# A helical minibinder against a pectinesterase inhibitor domain

One tyrosine of the target, a pectinesterase inhibitor domain-containing protein, met both helices of the starting minibinder and formed a hydrogen bond with its backbone. It belonged to a long, mostly helical surface of nonpolar side chains interspersed with charged ones.

Target sequence: MSMAKKFSNMPGVPPRVASIARDCKDSYDEAMSNFEKAMNALPERDFGTVNIMLSAVITDMGDCEDGLSSTRSIFPISDYAEKLTNMTSNCLAIASLIQD

Starting binder, 73 residues: MSKKEKRIEKLKELIKIAKEFAESMVKELEKIIEELEKSGDDEPEEILVESLVKAKEEMDKLQEKMAELIAEA

Computed backbone of the complex, before any changes:
């Protein structure tokens, strides 16, 4: 049996906490990129893009939370993902008020 | 400045605060991942709790700053 198979893809082995943390870090990295795209759309007053990118952040946090559902050992990260979801929802609410 | 322009400036500040929150989480998760890989997952919960408790004050400040900006409406 090859070493690579033992390290990467043994069926039935629960994911390591480091791998779960890395998946959530990737979700937060994507959220940062989506926030940046929303900010870049503001000078153009492109609120369609702002709404799309902010909604994508909420999806990114949902992806992190879904990966966390398999373990309680990363419980503070789930709390922070929920907090960012709420903060982003506030941004969406303000964006909707600009539509006058 | 018009009411609409004021709301656009507020939205810019709110998005910036939310982005800073995400950026801080990326930095904290990088530290956690490094520590977990060094330990070989012997004590994963202690590493996560310790690191995230240290970050709590900064994350709470960002949340509080957003709440203040929203209340200024």
């Amino acid at each position: 049996m090859s070493m690579a198979k033992k390290f990467s893809n043994m069926p039935g082995v629960p994911p390591r906490v480091a791998s779960i943390a890395r998946d959530c870090k990737d979700s937060y990295d994507e959220a940062m990129s989506n926030f940046e795209k929303a900010m870049n759309a503001l000078p153009e007053r492109d609120f369609g893009t702002v709404n799309i990118m902010l909604s994508a952040v909420i999806t990114d946090m949902g992806d992190c939370e879904d990966g966390l559902s398999s373990t309680r050992s990363i419980f503070p990260i789930s709390d922070y993902a929920e907090k960012l979801t709420n903060m982003t929802s506030n941004c969406l609410a303000i964006a909707s008020l600009i539509q006058d | 400045m018009s009411k609409k322009e004021k709301r656009i400036e507020k939205l810019k500040e709110l998005i910036k605060i939310a982005k800073e929150f995400a950026e801080s989480m990326v930095k904290e998760l990088e530290k956690i991942i490094e520590e977990l890989e060094k330990s070989g997952d012997d004590e994963p919960e202690e590493i996560l709790v310790e690191s995230l408790v240290k970050a709590k004050e900064e994350m709470d400040k960002l949340q509080e700053k957003m709440a203040e900006l929203i209340a200024e409406a």

All structures and binding outcomes described here were computed, not measured. Each mutant was made from the best design so far and compared with it, and mutations were carried forward only where stated.

## Mutant 1

With leucine 11 changed to methionine and methionine 66 to leucine, the mutant performed worse in prediction than the starting design. In the binder's first helix, Leu11 had packed against target Leu42, Cys91, Ile94, Ala95 and Ile98, and methionine lost Cys91. In the second helix, Leu66 gave up target Met87. Both exchanges preserved hydrophobicity, suggesting that shape mattered.

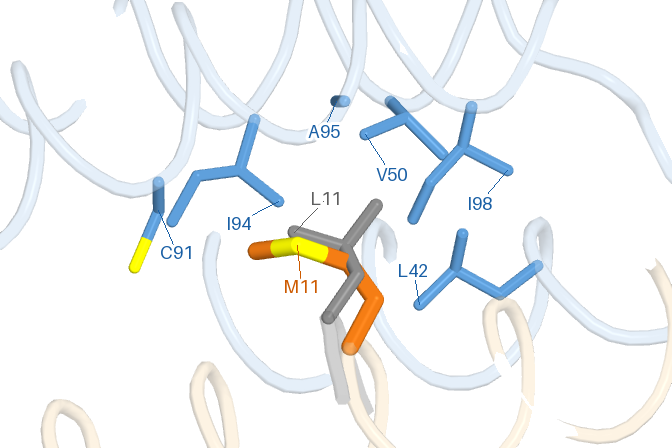
Leucine 11 to methionine, with the old side chain gray, the new one orange, and target residues including Leu42, Cys91 and Ile98 blue. These views use one predicted model apiece and draw its polar contacts as dashes; the text counts only contacts that most of the models share.

## Mutant 2

For aspartate 41 to serine with isoleucine 70 to alanine, the computed verdict was neutral. The binder's loop lost its salt bridge to target Arg16, and position 70 left target Asn90. Either these contacts contributed little, or a new bridge between binder Lys19 and target Glu36 compensated.

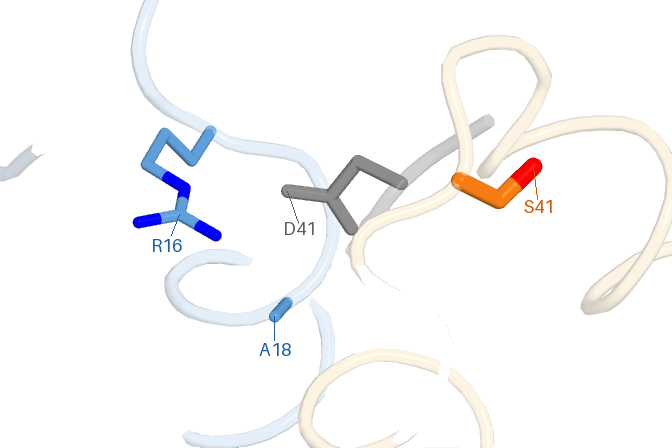
Aspartate 41 to serine, beside target Arg16 and Ala18.

## Mutant 3

Modelling alanine 18 to tyrosine with alanine 22 to tyrosine suggested far poorer binding. Midway along the first helix, Ala18 had rested on target Phe35, while Ala22 only grazed the surface. The rings added contacts, including a hydrogen bond to the target's Met87 backbone, but binder Ile15 lost target Cys91 and binder Lys19 lost Phe35. The bulk probably disturbed the seating of the helix.

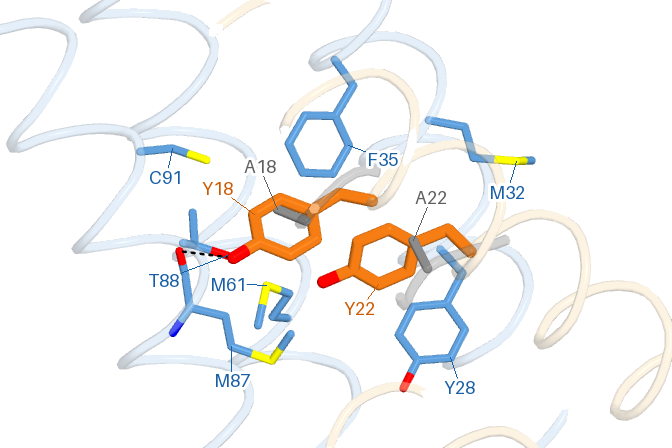
Alanines 18 and 22 to tyrosine, among target Tyr28, Met32, Phe35 and Met87.

## Mutant 4

With leucine 14 to alanine and glycine 40 to proline, predicted binding improved, and both mutations were carried forward. Position 14 largely withdrew from target Ile94, while binder Arg7, Lys10 and Lys12 gained target Leu97, Ile94 and Met39, respectively. Pro40 only brushed target Arg16, where glycine had made no steady contact. Alanine may have let the helix settle, or proline may have stiffened the loop.

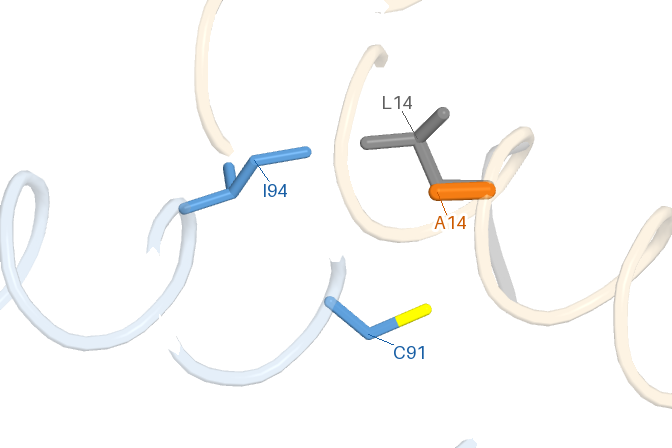
Leucine 14 to alanine, beside target Cys91 and Ile94.

## Mutant 5

Arginine 7 to proline and leucine 11 to isoleucine, placed in the best design so far, shifted modelled binding unfavorably. Pro7 lost arginine's hydrogen bond to the target's Leu97 backbone, and Ile11 lost target Cys91. Proline, lacking an amide hydrogen, may also have weakened the helix.

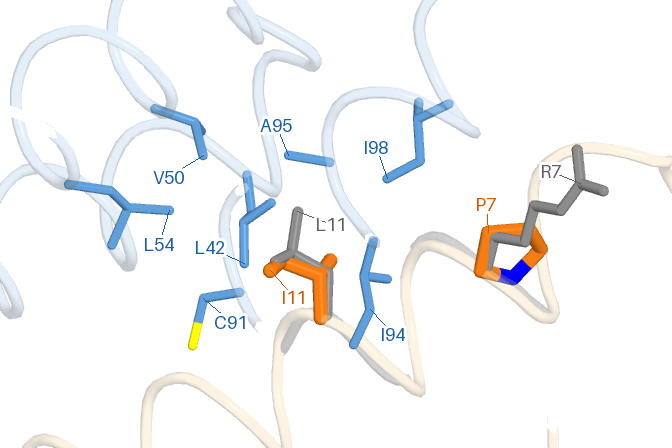
Arginine 7 to proline and leucine 11 to isoleucine, near target Leu42, Cys91 and Ile98.

## Mutant 6

The mutant combining leucine 11 to valine with lysine 19 to phenylalanine was predicted to perform on par with the best design so far. Val11 lost target Ile98 but kept Cys91. Phe19 retained lysine's contact with target Phe35 and added Met32 and Glu36, possibly offsetting valine's shorter reach.

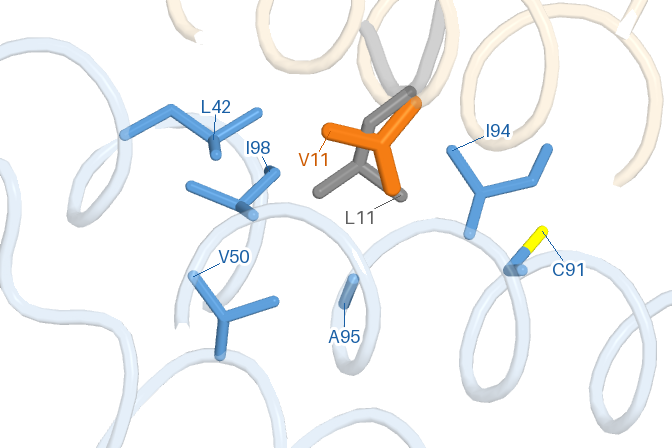
Leucine 11 to valine, among target Leu42, Cys91, Ile94 and Ile98.

## Mutant 7

For alanine 14 to glutamine with leucine 52 to methionine, the computed verdict was a loss. Gln14, like alanine, hardly met the target. In the second helix, Met52 kept target Pro76 but lost Ile77 and Tyr80, including the backbone hydrogen bond, which seemed the likelier cause.

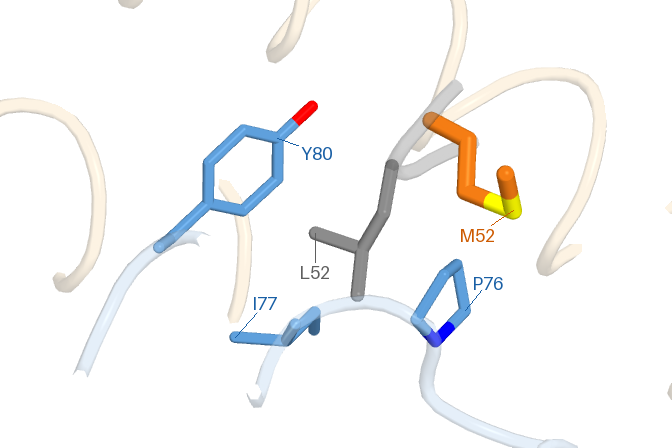
Leucine 52 to methionine, beside target Pro76, Ile77 and Tyr80.

## Mutant 8

Modelling lysine 4 to tyrosine with lysine 10 to phenylalanine suggested poorer binding. Tyr4 removed a positive charge near target Arg45 and added packing there and on Phe47, while Phe10 kept target Ile94. However, binder Arg7 and Lys16 lost their packing on target Leu97 and Met39, perhaps outweighing those gains.

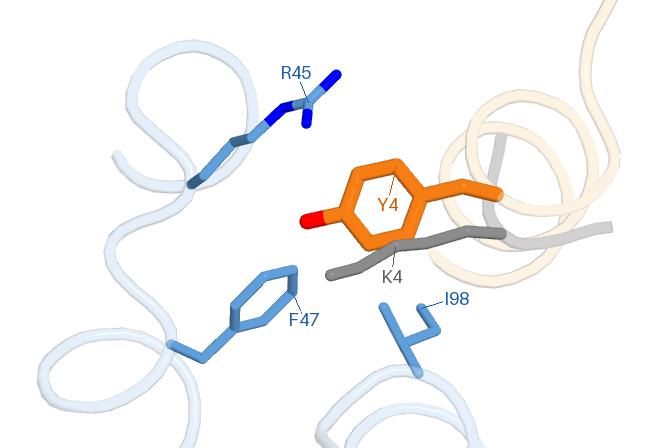
Lysine 4 to tyrosine, near target Arg45, Phe47 and Ile98.

## Mutant 9

With alanine 22 to methionine and glutamine 63 to aspartate, predicted binding suffered. Met22 pressed against target Tyr28, Met32, Phe35 and Leu84, which alanine had only skimmed, and Asp63 replaced a hydrogen bond to target Lys83 with a salt bridge. Yet binder Val26 lost target Asp29 and Met32, suggesting that bulk at position 22 displaced the next helical turn.

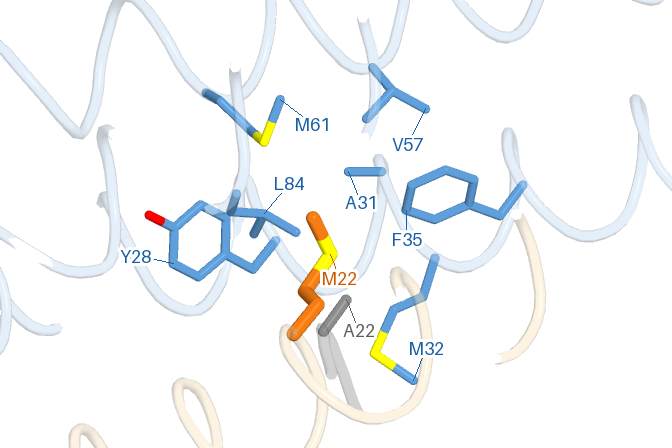
Alanine 22 to methionine, among target Tyr28, Met32, Phe35 and Leu84.

## Mutant 10

Introducing leucine 52 to tyrosine and methionine 59 to arginine shifted modelled binding unfavorably. Both new residues still lay against target Tyr80, but position 52 lost its backbone hydrogen bond and its contact with target Ile77. As with methionine there, a different shape apparently fitted less well than leucine.

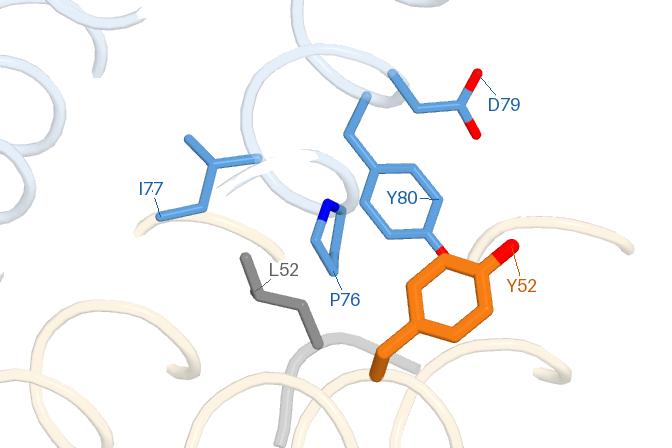
Leucine 52 to tyrosine, beside target Pro76, Ile77 and Tyr80.

## Mutant 11

The mutant bearing isoleucine 15 to valine and leucine 48 to glutamate performed worse in prediction than the best design so far. Val15, one carbon smaller, no longer reached target Phe35. Glu48 abandoned target Val17, Ile74 and Ile77, a nonpolar patch probably ill suited to a carboxylate. Either mutation could have been responsible.

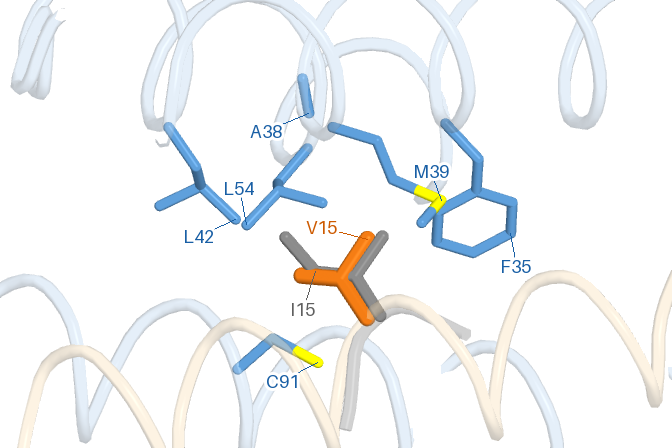
Isoleucine 15 to valine, among target Phe35, Met39, Leu54 and Cys91.

## Mutant 12

For glutamate 5 to tyrosine with alanine 18 to isoleucine, the computed verdict was a large loss. Position 5 only grazed target Arg45 in either form. Ile18 reached beyond target Phe35 to Leu84 and Met87, while binder Arg7 and Lys10 lost target Leu97 and Ile94. The larger residue may have wedged the helix away.

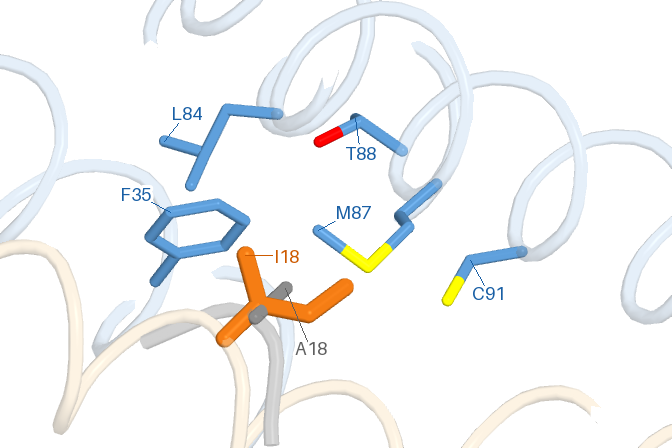
Alanine 18 to isoleucine, among target Phe35, Leu84 and Met87.

## Mutant 13

Modelling arginine 7 to alanine with alanine 18 to tryptophan suggested far poorer binding. The binder could not be placed reliably, so its new contacts were unknown. Crowding near target Phe35 was plausible, as was a cost from removing arginine's hydrogen bond to target Leu97.

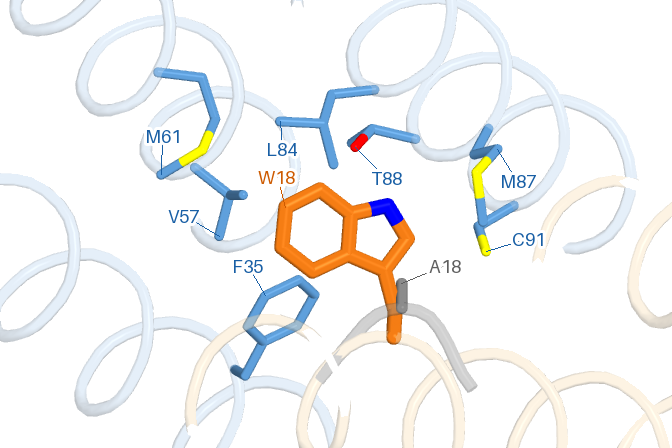
Alanine 18 to tryptophan, shown with target Phe35, Leu84 and Met87.

## Mutant 14

With aspartate 41 to serine and leucine 48 to alanine, predicted binding improved, and both mutations were carried forward. Loop position 41 had no steady partner before or after. Ala48 left target Ile77 and only brushed Val17 and Ile74, while binder Val49 gained Ile74. Trimming may have eased the second helix's fit, although the contacts did not clearly explain the gain.

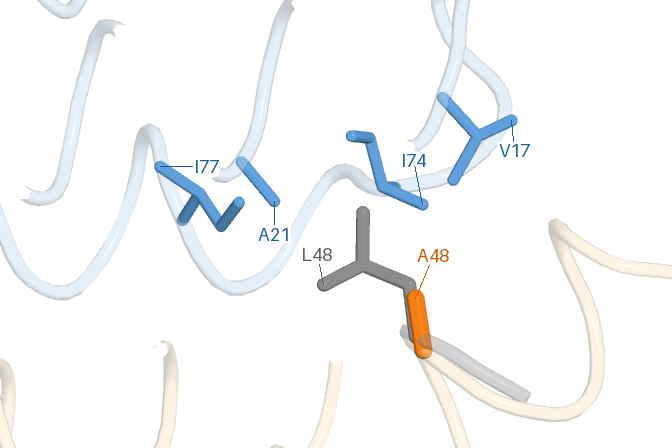
Leucine 48 to alanine, near target Val17, Ile74 and Ile77.

## Mutant 15

Phenylalanine 21 to tyrosine and isoleucine 70 to alanine, placed in the best design so far, shifted modelled binding unfavorably. Tyr21 gained a hydrogen bond to the target's Tyr80 backbone but left Lys83, which also lost its hydrogen bond with binder Gln63. Ala70 lost target Ile94. The new bond apparently did not repay these losses.

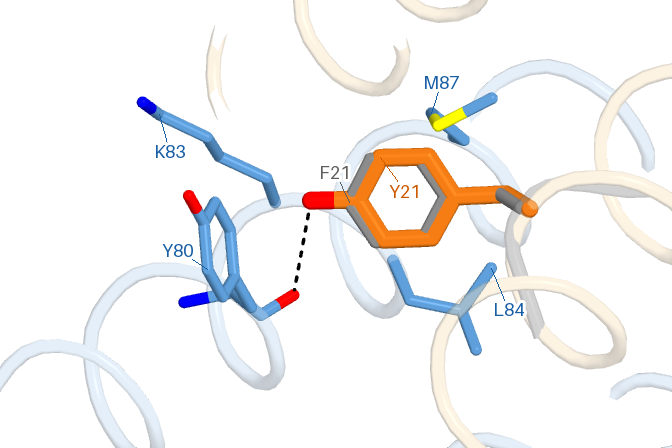
Phenylalanine 21 to tyrosine, among target Tyr80, Lys83, Leu84 and Met87.

## Mutant 16

The mutant combining leucine 36 to lysine with glutamate 37 to aspartate was predicted to perform far worse than the best design so far. At the end of the first helix, Lys36 kept target Ala18 but lost Val17. The shorter Asp37 kept the salt bridge to target Arg22 but lost Val13. Nonpolar packing thus seemed important even where the charge pair survived.

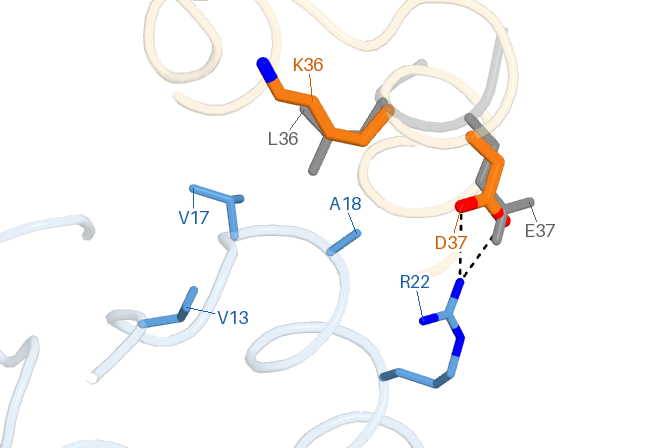
Leucine 36 to lysine and glutamate 37 to aspartate, beside target Val13, Val17, Ala18 and Arg22.

## Mutant 17

For leucine 11 to lysine with alanine 55 to valine, the computed verdict was a loss. Lys11 hydrogen-bonded to the target's Ile98 backbone but lost Cys91, and binder Arg7 released target Leu97. Position 55 still scarcely met target Tyr80, so a charge in nonpolar surroundings at position 11 was the likelier cause.

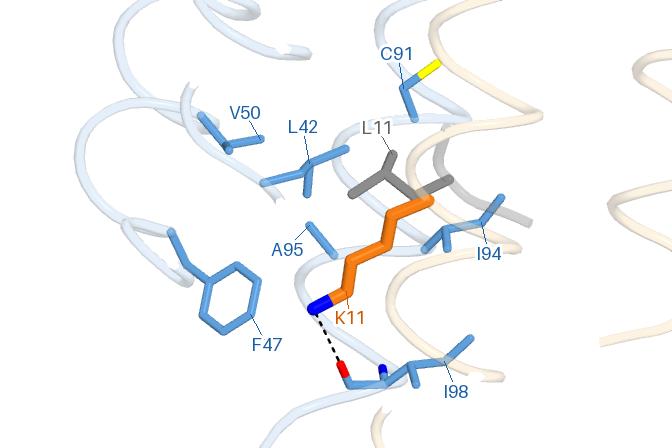
Leucine 11 to lysine, among target Leu42, Cys91, Ile94 and Ile98.

## Mutant 18

Modelling glutamate 45 to leucine with methionine 59 to glutamine suggested far poorer binding. Early in the second helix, Leu45 kept target Ile74 but lost Val17 and Ser73, and binder Pro44 also left Val17. Gln59 remained against target Tyr80, although its polar amide may have suited the ring less well than methionine did. A new salt bridge between binder Asp60 and target Lys83 apparently could not compensate.

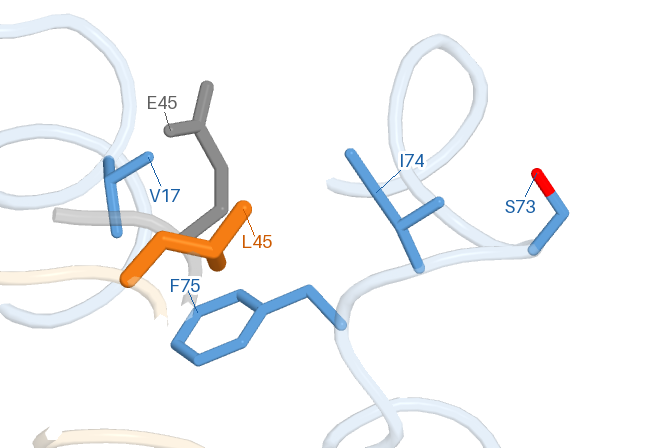
Glutamate 45 to leucine, near target Val17, Ser73 and Ile74.

## The final design and the demands of the site

The best design overall was mutant 14, which carried leucine 14 to alanine, glycine 40 to proline, aspartate 41 to serine and leucine 48 to alanine. It was predicted to bind far better than the starting design.

Final sequence: MSKKEKRIEKLKEAIKIAKEFAESMVKELEKIIEELEKSPSDEPEEIAVESLVKAKEEMDKLQEKMAELIAEA

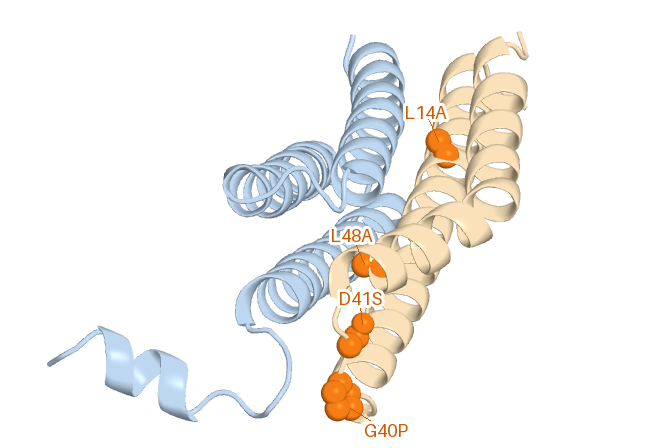
The whole final complex, with the target pale blue, the binder pale orange, and side chains that differ from the start as orange spheres.

Because mutations came in pairs, preferences at single positions remained inferences. The predictions favored a closely fitted nonpolar face on the binder: Leu11 reaching target Cys91, Ile15 against target Phe35, Leu36 on target Val17, and Phe21, Leu52 and Met59 around target Tyr80. Valine, the only replacement at position 11 that kept Cys91, was tolerated alongside binder Phe19. The favored designs also kept binder Arg7 bonded to the target's Leu97 backbone, Glu37 paired with target Arg22, and Glu45 against target Ser73. Binder Val26, Leu29 and Ile33 packed around target Lys25 but were never varied.

Between these anchors, the predictions favored small side chains, most clearly alanine at binder positions 18 and 22 and more tentatively at 14 and 48. They disfavored bulk facing target Phe35, new charges against nonpolar patches, and proline within the first helix. Above all, they favored keeping both helices seated along their length over adding contacts at any one position.